# Nanobody substitutions against U6 snRNA-associated Sm-like protein LSm8

Target, LSm8: MSQLQSYVGKKILAVTNDGRILVGILCGLDQTTNIIMQNCQERIFSEDEGVEVVDLGLYLIRGDNIAIIGLLDEKEDAELDLENIQAAPLLALKH

Starting nanobody (the binder), numbered sequentially like the target: QVQLVESGGGLVQAGGSLRLSCAASGRTDDVVAMGWFRQAQGKEREFVATIIKIGGLIYYTNSVKGRFTISRDDATNTVYLQMNSLKPEDTAIYYCAATEEGPGIRLDRPEDDYYWGQGTQVTVSS

Structure prediction before any mutation:
């Protein structure tokens, strides 16, 4: 619980319950884990194209829609060649 | 629906202060954030500040940090914008905006699905 407060100001990756992958700087969170991210980008994966990046700007994500939050390793992330990554998109988290 | 009524705009000299108010009424239970945008003549409406109803998270655009303070009175569903150290660049129509619940919400762009007030003019003379 307090671990997420230490992420404020740092670049994070969030995965939503319906499988969206969101990357941005964590600006704040509340007690129900609603979060605000700045410079938020959605990364959209497909099996036959590179990753599409969609800018969302300042983005509020409800806590009950968050499946995973983690710190993004900026060095490793900068080394990714998103245009050449092909992978199936995540679907709604079930099972 | 949600109705928003702004007040508190006016003419002020540079370095001065104004306090804007925005009272929300109607079906406010689903409102998750309230905030302020502004529109200078000939420009696009731009984000100023927002406050999240649950948890009270606050975010400001960089150009107003340290000068503007947003706050909320839960009892009256009223949001305030205290504007100090005003500059001529702050001259604009200031609009109150409210957003409803959704799985994810863009806070810094004008969207058709926001509720908007009619705006209040703030003019800062040099």
């Amino acid at each position: 619980m307090s671990q997420l407060q230490s992420y404020v100001g740092k670049k994070i990756l969030a995965v939503t319950n319906d499988g969206r992958i969101l990357v941005g700087i964590l600006c704040g969170l509340d007690q129900t884990t609603n979060i605000i991210m700045q410079n938020c980008q959605e990364r959209i994966f497909s099996e036959d194209e590179g990753v599409e990046v969609v800018d969302l700007g300042l983005y509020l994500i409800r806590g009950d829609n968050i499946a995973i939050i983690g710190l993004l390793d900026e060095k490793e992330d900068a080394e990714l060649d998103l245009e050449n990554i092909q992978a199936a998109p995540l679907l709604a988290l079930k099972h | 629906q949600v109705q928003l009524v702004e007040s508190g705009g006016g003419l002020v000299q540079a370095g001065g202060s104004l306090r804007l108010s925005c009272a929300a009424s109607g079906r406010t239970d689903d409102v998750v954030a309230m905030g302020w945008f502004r529109q200078a003549q000939g420009k696009e409406r731009e984000f100023v500040a927002t406050i999240i109803k649950i948890g009270g998270l606050i975010y400001y655009t960089n150009s107003v940090k340290g000068r503007f303070t947003i706050s909320r009175d839960d009892a009256t569903n009223t949001v305030y914008l205290q504007m100090n150290s005003l500059k001529p660049e702050d001259t604009a129509i200031y609009y109150c905006a409210a957003t409803e619940e959704g799985p994810g919400i863009r806070l810094d762009r004008p969207e058709d699905d926001y509720y908007w007030g009619q705006g209040t003019q703030v003019t800062v003379s040099s």

All structures and binding effects described here come from computational prediction, not measurement.

## R to I at position 106

Grafting this CDR3 substitution onto the starting design improves its predicted grip, and the variant becomes the running best. Arginine hydrogen-bonds to the backbone of target D55 and L56 and packs against target L56 and Y59. Isoleucine gives up the bonds but keeps the packing, which suggests that a compact nonpolar side chain suits these greasy neighbors.

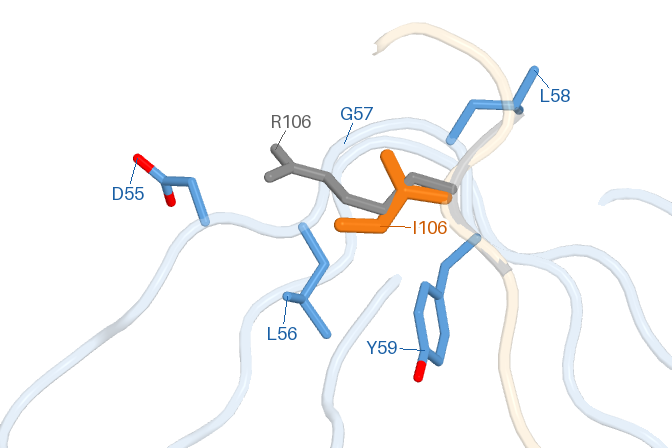
R to I at position 106 beside target D55 to Y59, with the old side chain gray, the new one orange and target residues blue. Here and below, any dashes link polar atoms that lie close in one sampled model; the discussion ignores those that don't recur across predictions.

## P to Q at position 103

In this binder, the CDR3 substitution sharply reduces predicted binding, so proline stays. P103 makes backbone hydrogen bonds with target R62 and N65, whereas glutamine only rests against N65. Proline's rigid ring may hold the loop in a shape that fits the target.

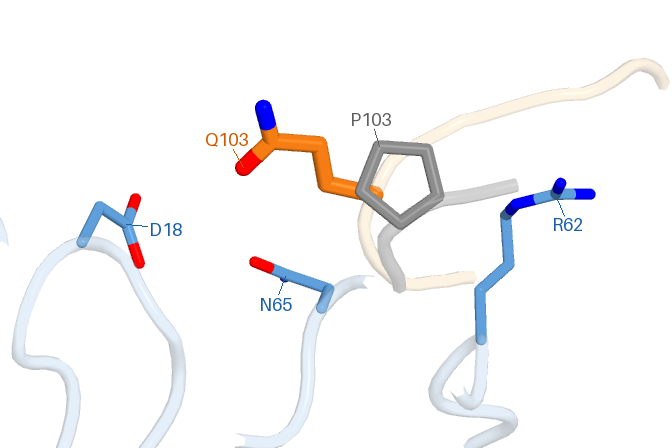
P to Q at position 103, with target D18, R62 and N65.

## K to R at position 53 and I to V at position 105

Modelled binding for this variant shows a gain, making it the running best. Position 53, in CDR2, has no steady contact either way. In CDR3, V105 preserves the backbone hydrogen bond and packing with target L60. Elsewhere, binder I54 gains contact with L60 and binder R109 with target L56, while binder Y59 loses its hydrogen bond to target Q38. Neither substitution can be credited alone.

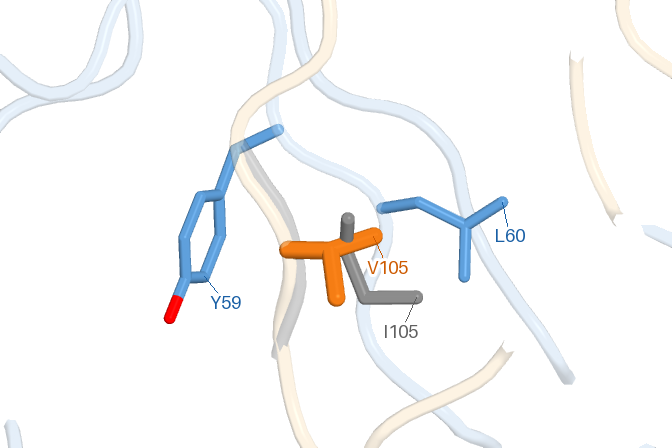
I to V at position 105, with target Y59 and L60.

## Y to W at position 59 and L to V at position 107

Owing to these substitutions, the predicted complex weakens greatly, and both are discarded. Binder Y59, in CDR2, had packed against target C27 and L58. L107, in CDR3, had bonded backbone to backbone with target L58 and packed against L58 and L60. The variant cannot be placed reliably on the target, so any blame on tryptophan's bulk or valine's shorter reach is conjecture.

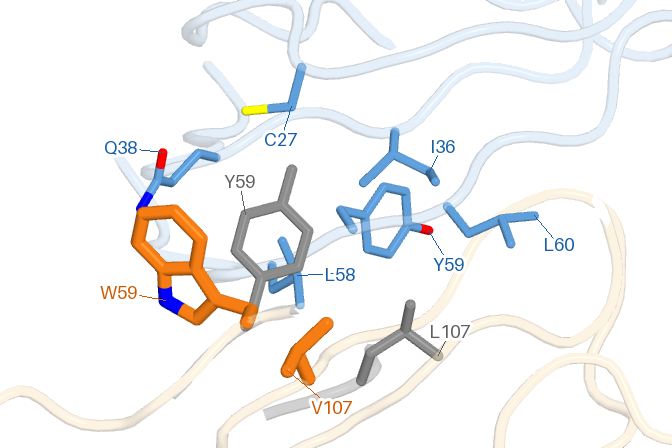
Y to W at position 59 and L to V at position 107, overlaid on the earlier pose near target C27, I36, L58 and L60.

## P to S at position 103 and R to V at position 109

Grafting this CDR3 pair onto the running best greatly loosens its predicted grip, and it is dropped. Serine loses proline's backbone bond to target R62 and only grazes the surface. Valine loses arginine's bonds to the backbone of target D55 and L56, along with its packing. Binder V32 and I54 also shed nonpolar contacts, so the damage appears to spread beyond CDR3.

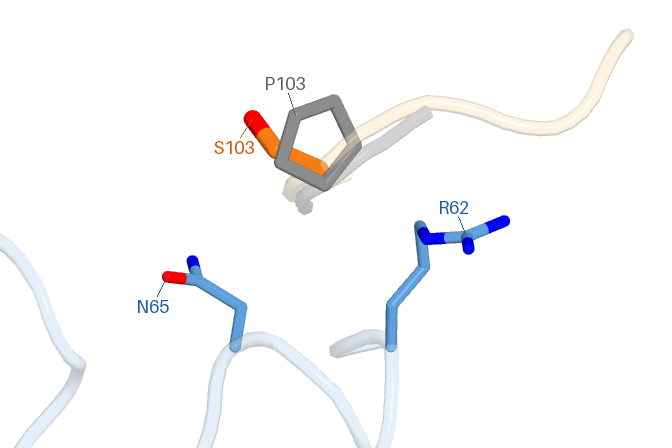
P to S at position 103, with target R62 and N65.

## T to V at position 99 and R to K at position 109

In this binder, these CDR3 substitutions boost predicted binding, and both join the running best. Position 99 has no steady contact before or after. Lysine gives up arginine's bond to the backbone of target L56, keeps the one to D55, and adds a salt bridge with D55. That charge pairing is a plausible source of the gain, though V99 may contribute indirectly.

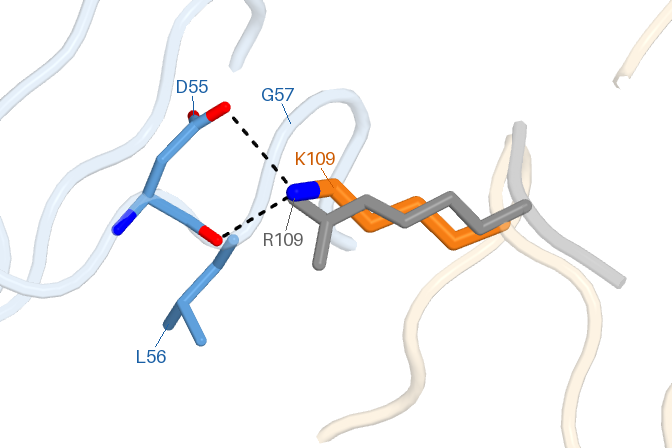
R to K at position 109, with target D55, L56 and G57.

## D to N at position 30 and E to L at position 101

For this variant, computed binding falls far below the running best, which is retained. Binder position 30, in CDR1, makes no steady contact in either form, and position 101, in CDR3, packs against target R62 as either glutamate or leucine. The contacts do not explain the loss.

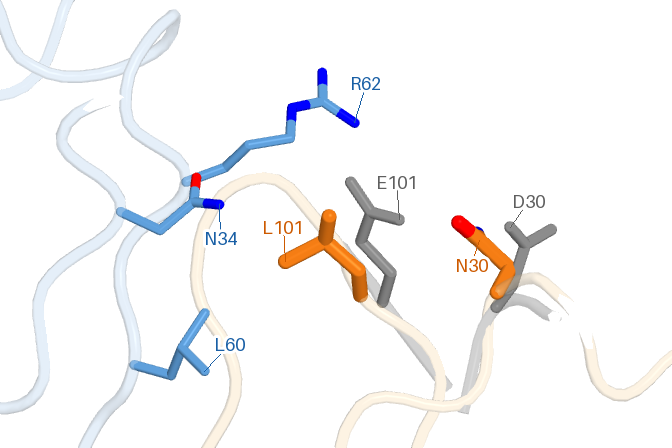
E to L at position 101 and D to N at position 30, with target N34, L60 and R62.

## L to E at position 57 and G to M at position 104

Owing to this pair, the modelled complex weakens, and neither is kept. In CDR2, glutamate packs against target I36, which leucine only brushed. In CDR3, methionine reaches target R20, L22 and Y59, where glycine made little contact. However, binder I54 loses its hold on target I36 and L60. That loss, or a charge placed against nonpolar I36, may outweigh the added contacts.

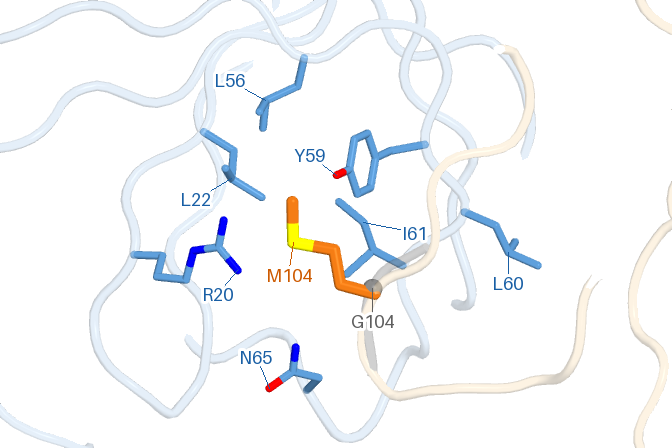
G to M at position 104, with target R20, L22, Y59 and nearby residues.

## D to N at position 30

Grafting this substitution alone onto the running best leaves its predicted grip essentially unchanged, and it is not adopted. The residue still makes no steady contact, although binder G104 gains a backbone bond to target Y59. By itself, N30 does not reproduce the loss seen alongside L101.

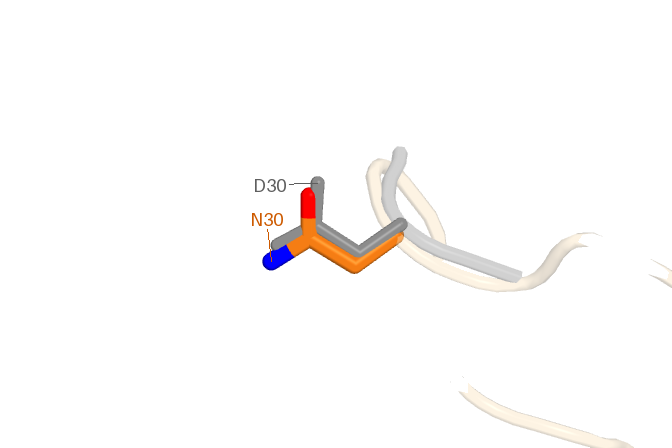
D to N at position 30, with no target residue close enough to draw.

## E to L at position 101 and Y to N at position 114

In this binder, these CDR3 substitutions scarcely alter predicted binding, so the running best stands. Leucine packs against target R62 as glutamate did, and position 114 stays out of steady contact. Binder L57 and P103 gain some packing without evident benefit. A negative charge at position 101 appears dispensable here.

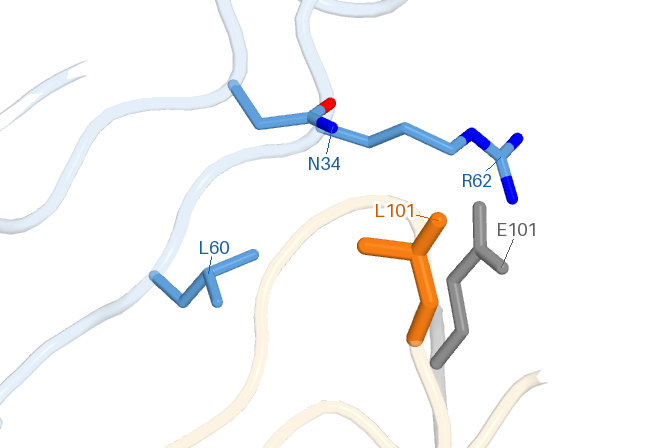
E to L at position 101, with target N34, L60 and R62.

## V to W at position 105

Computed binding for this variant shows a large loss, and valine stays. Tryptophan keeps the backbone bond to target L60 and packs against it, but neighboring contacts rearrange. Binder V32 leaves L60, and binder I52 and I54 leave target I36 while gaining contacts elsewhere. The large ring probably disturbs how the loops settle together on this patch.

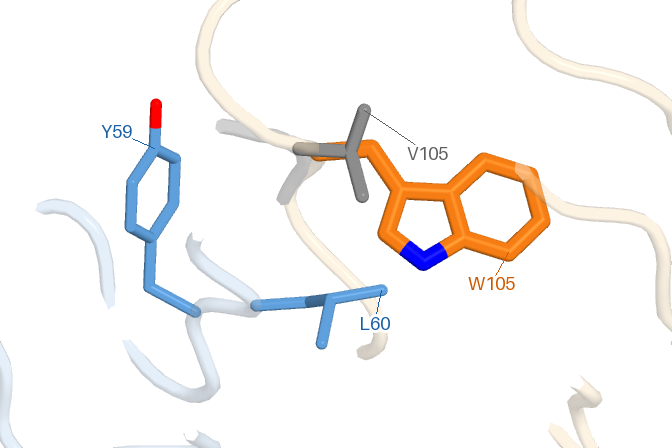
V to W at position 105, with target Y59 and L60.

## D to F at position 29 and E to L at position 101

With these substitutions, the predicted complex stays about as strong as before, and they are not carried forward. Binder position 29, in CDR1, has no steady contact as either residue, so the aromatic ring adds no packing. L101 again rests against target R62.

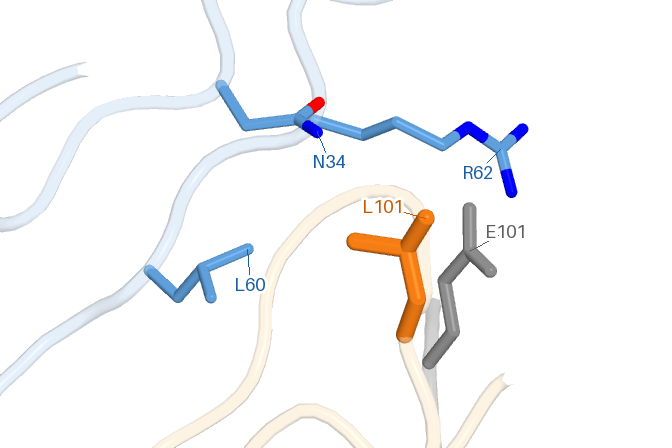
E to L at position 101, beside target N34, L60 and R62.

## P to R at position 103 and K to T at position 109

Grafting this pair onto the running best severely loosens its predicted grip, and it is set aside. R103 keeps the backbone bond to target R62 and adds a salt bridge with target D18 and a hydrogen bond to N65. T109, however, loses all steady contact with target D55 and L56. The new polar contacts apparently cannot make up for losing lysine's anchor, proline's rigidity, or both.

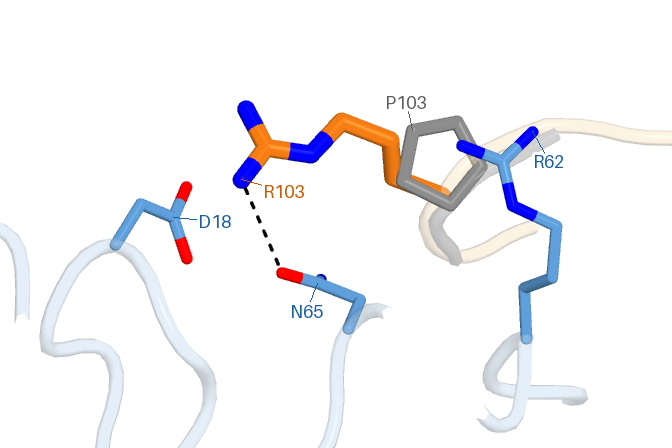
P to R at position 103, with target D18, R62 and N65.

## L to K at position 107

In this binder, the substitution drastically reduces predicted binding, so leucine stays. Leucine had packed against target L58 and L60 while bonding to the L58 backbone, but the lysine variant yields no trustworthy binding arrangement. This site probably needs leucine's shape and nonpolar character, since burying a charge between leucines is costly.

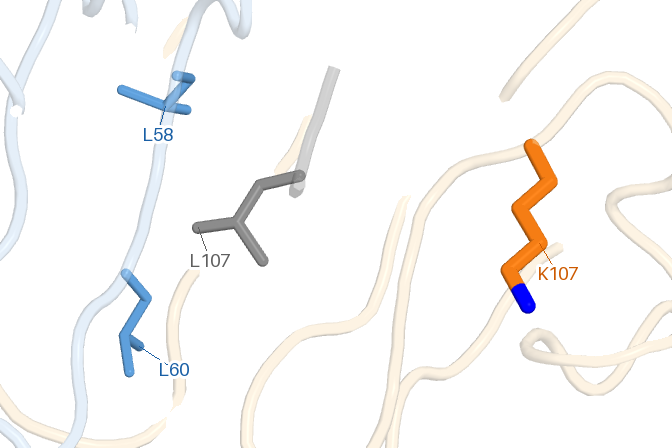
L to K at position 107, overlaid on the earlier pose beside target L58 and L60.

## P to A at position 110 and E to R at position 111

Modelled binding for this variant is on a par with the running best, which stands. Neither CDR3 position contacts the target steadily before or after, which may explain why even a charge reversal is tolerated. Binder Y59 gains packing against target Q38.

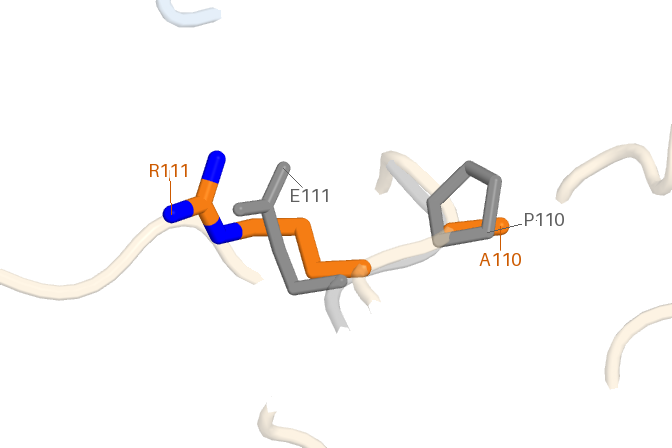
P to A at position 110 and E to R at position 111, with no target residue close enough to draw.

## I to T at position 58 and E to L at position 101

With this pair, the complex is predicted to hold much as before, and neither substitution is adopted. Binder position 58, in CDR2, makes no steady contact either way. Leucine at 101 preserves the packing against target R62, which binder P103 now also touches.

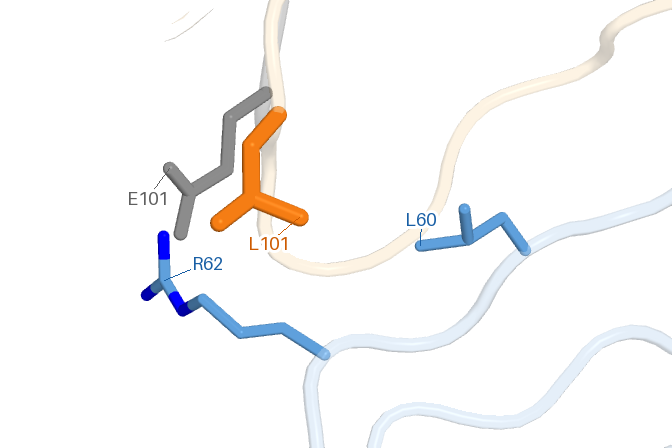
E to L at position 101, with target L60 and R62.

## The final design and what LSm8 favors

The best design overall carries R53, V99, V105, I106 and K109. It is predicted to bind far better than the starting nanobody, through a confidently modelled interface.

Final sequence: QVQLVESGGGLVQAGGSLRLSCAASGRTDDVVAMGWFRQAQGKEREFVATIIRIGGLIYYTNSVKGRFTISRDDATNTVYLQMNSLKPEDTAIYYCAAVEEGPGVILDKPEDDYYWGQGTQVTVSS

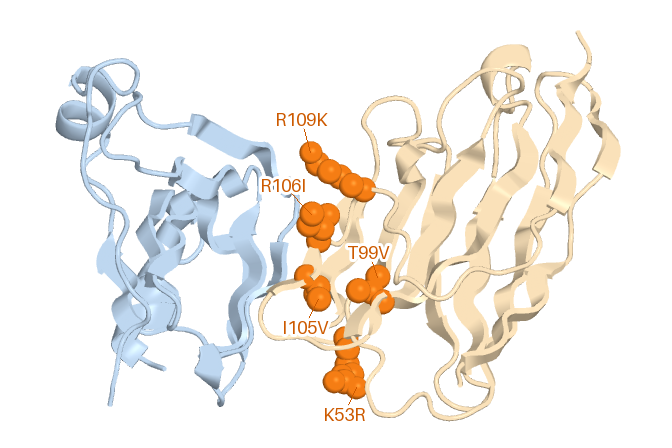
The whole final complex, with the target pale blue, the binder pale orange and side chains that differ from the start as orange spheres.

The predictions favor a CDR3 that lies along the target's strand, with binder P103, V105 and L107 bonding backbone to backbone with target R62, L60 and L58, and binder D108 also bonding to the L58 backbone. Side chains along this stretch do best when nonpolar and modest in size: proline at 103, valine at 105, isoleucine at 106 against target Y59, and leucine at 107. Binder V32, I52, I54 and Y59 extend the packing over target L29, I36, L58 and L60. At the edge, a long, positively charged side chain at 109 is favored, with lysine pairing with target D55.

The predictions argue against replacing P103, a bulky ring at 105 and a charge at 107. Short side chains at 109 also fare badly, though they appear only alongside changes at 103. Positions without steady contact are mostly tolerant, yet N30 and L101, each tolerated in other variants, fare poorly together. Added contacts bring no predicted benefit when the packing around target I36 and L60 is lost in exchange.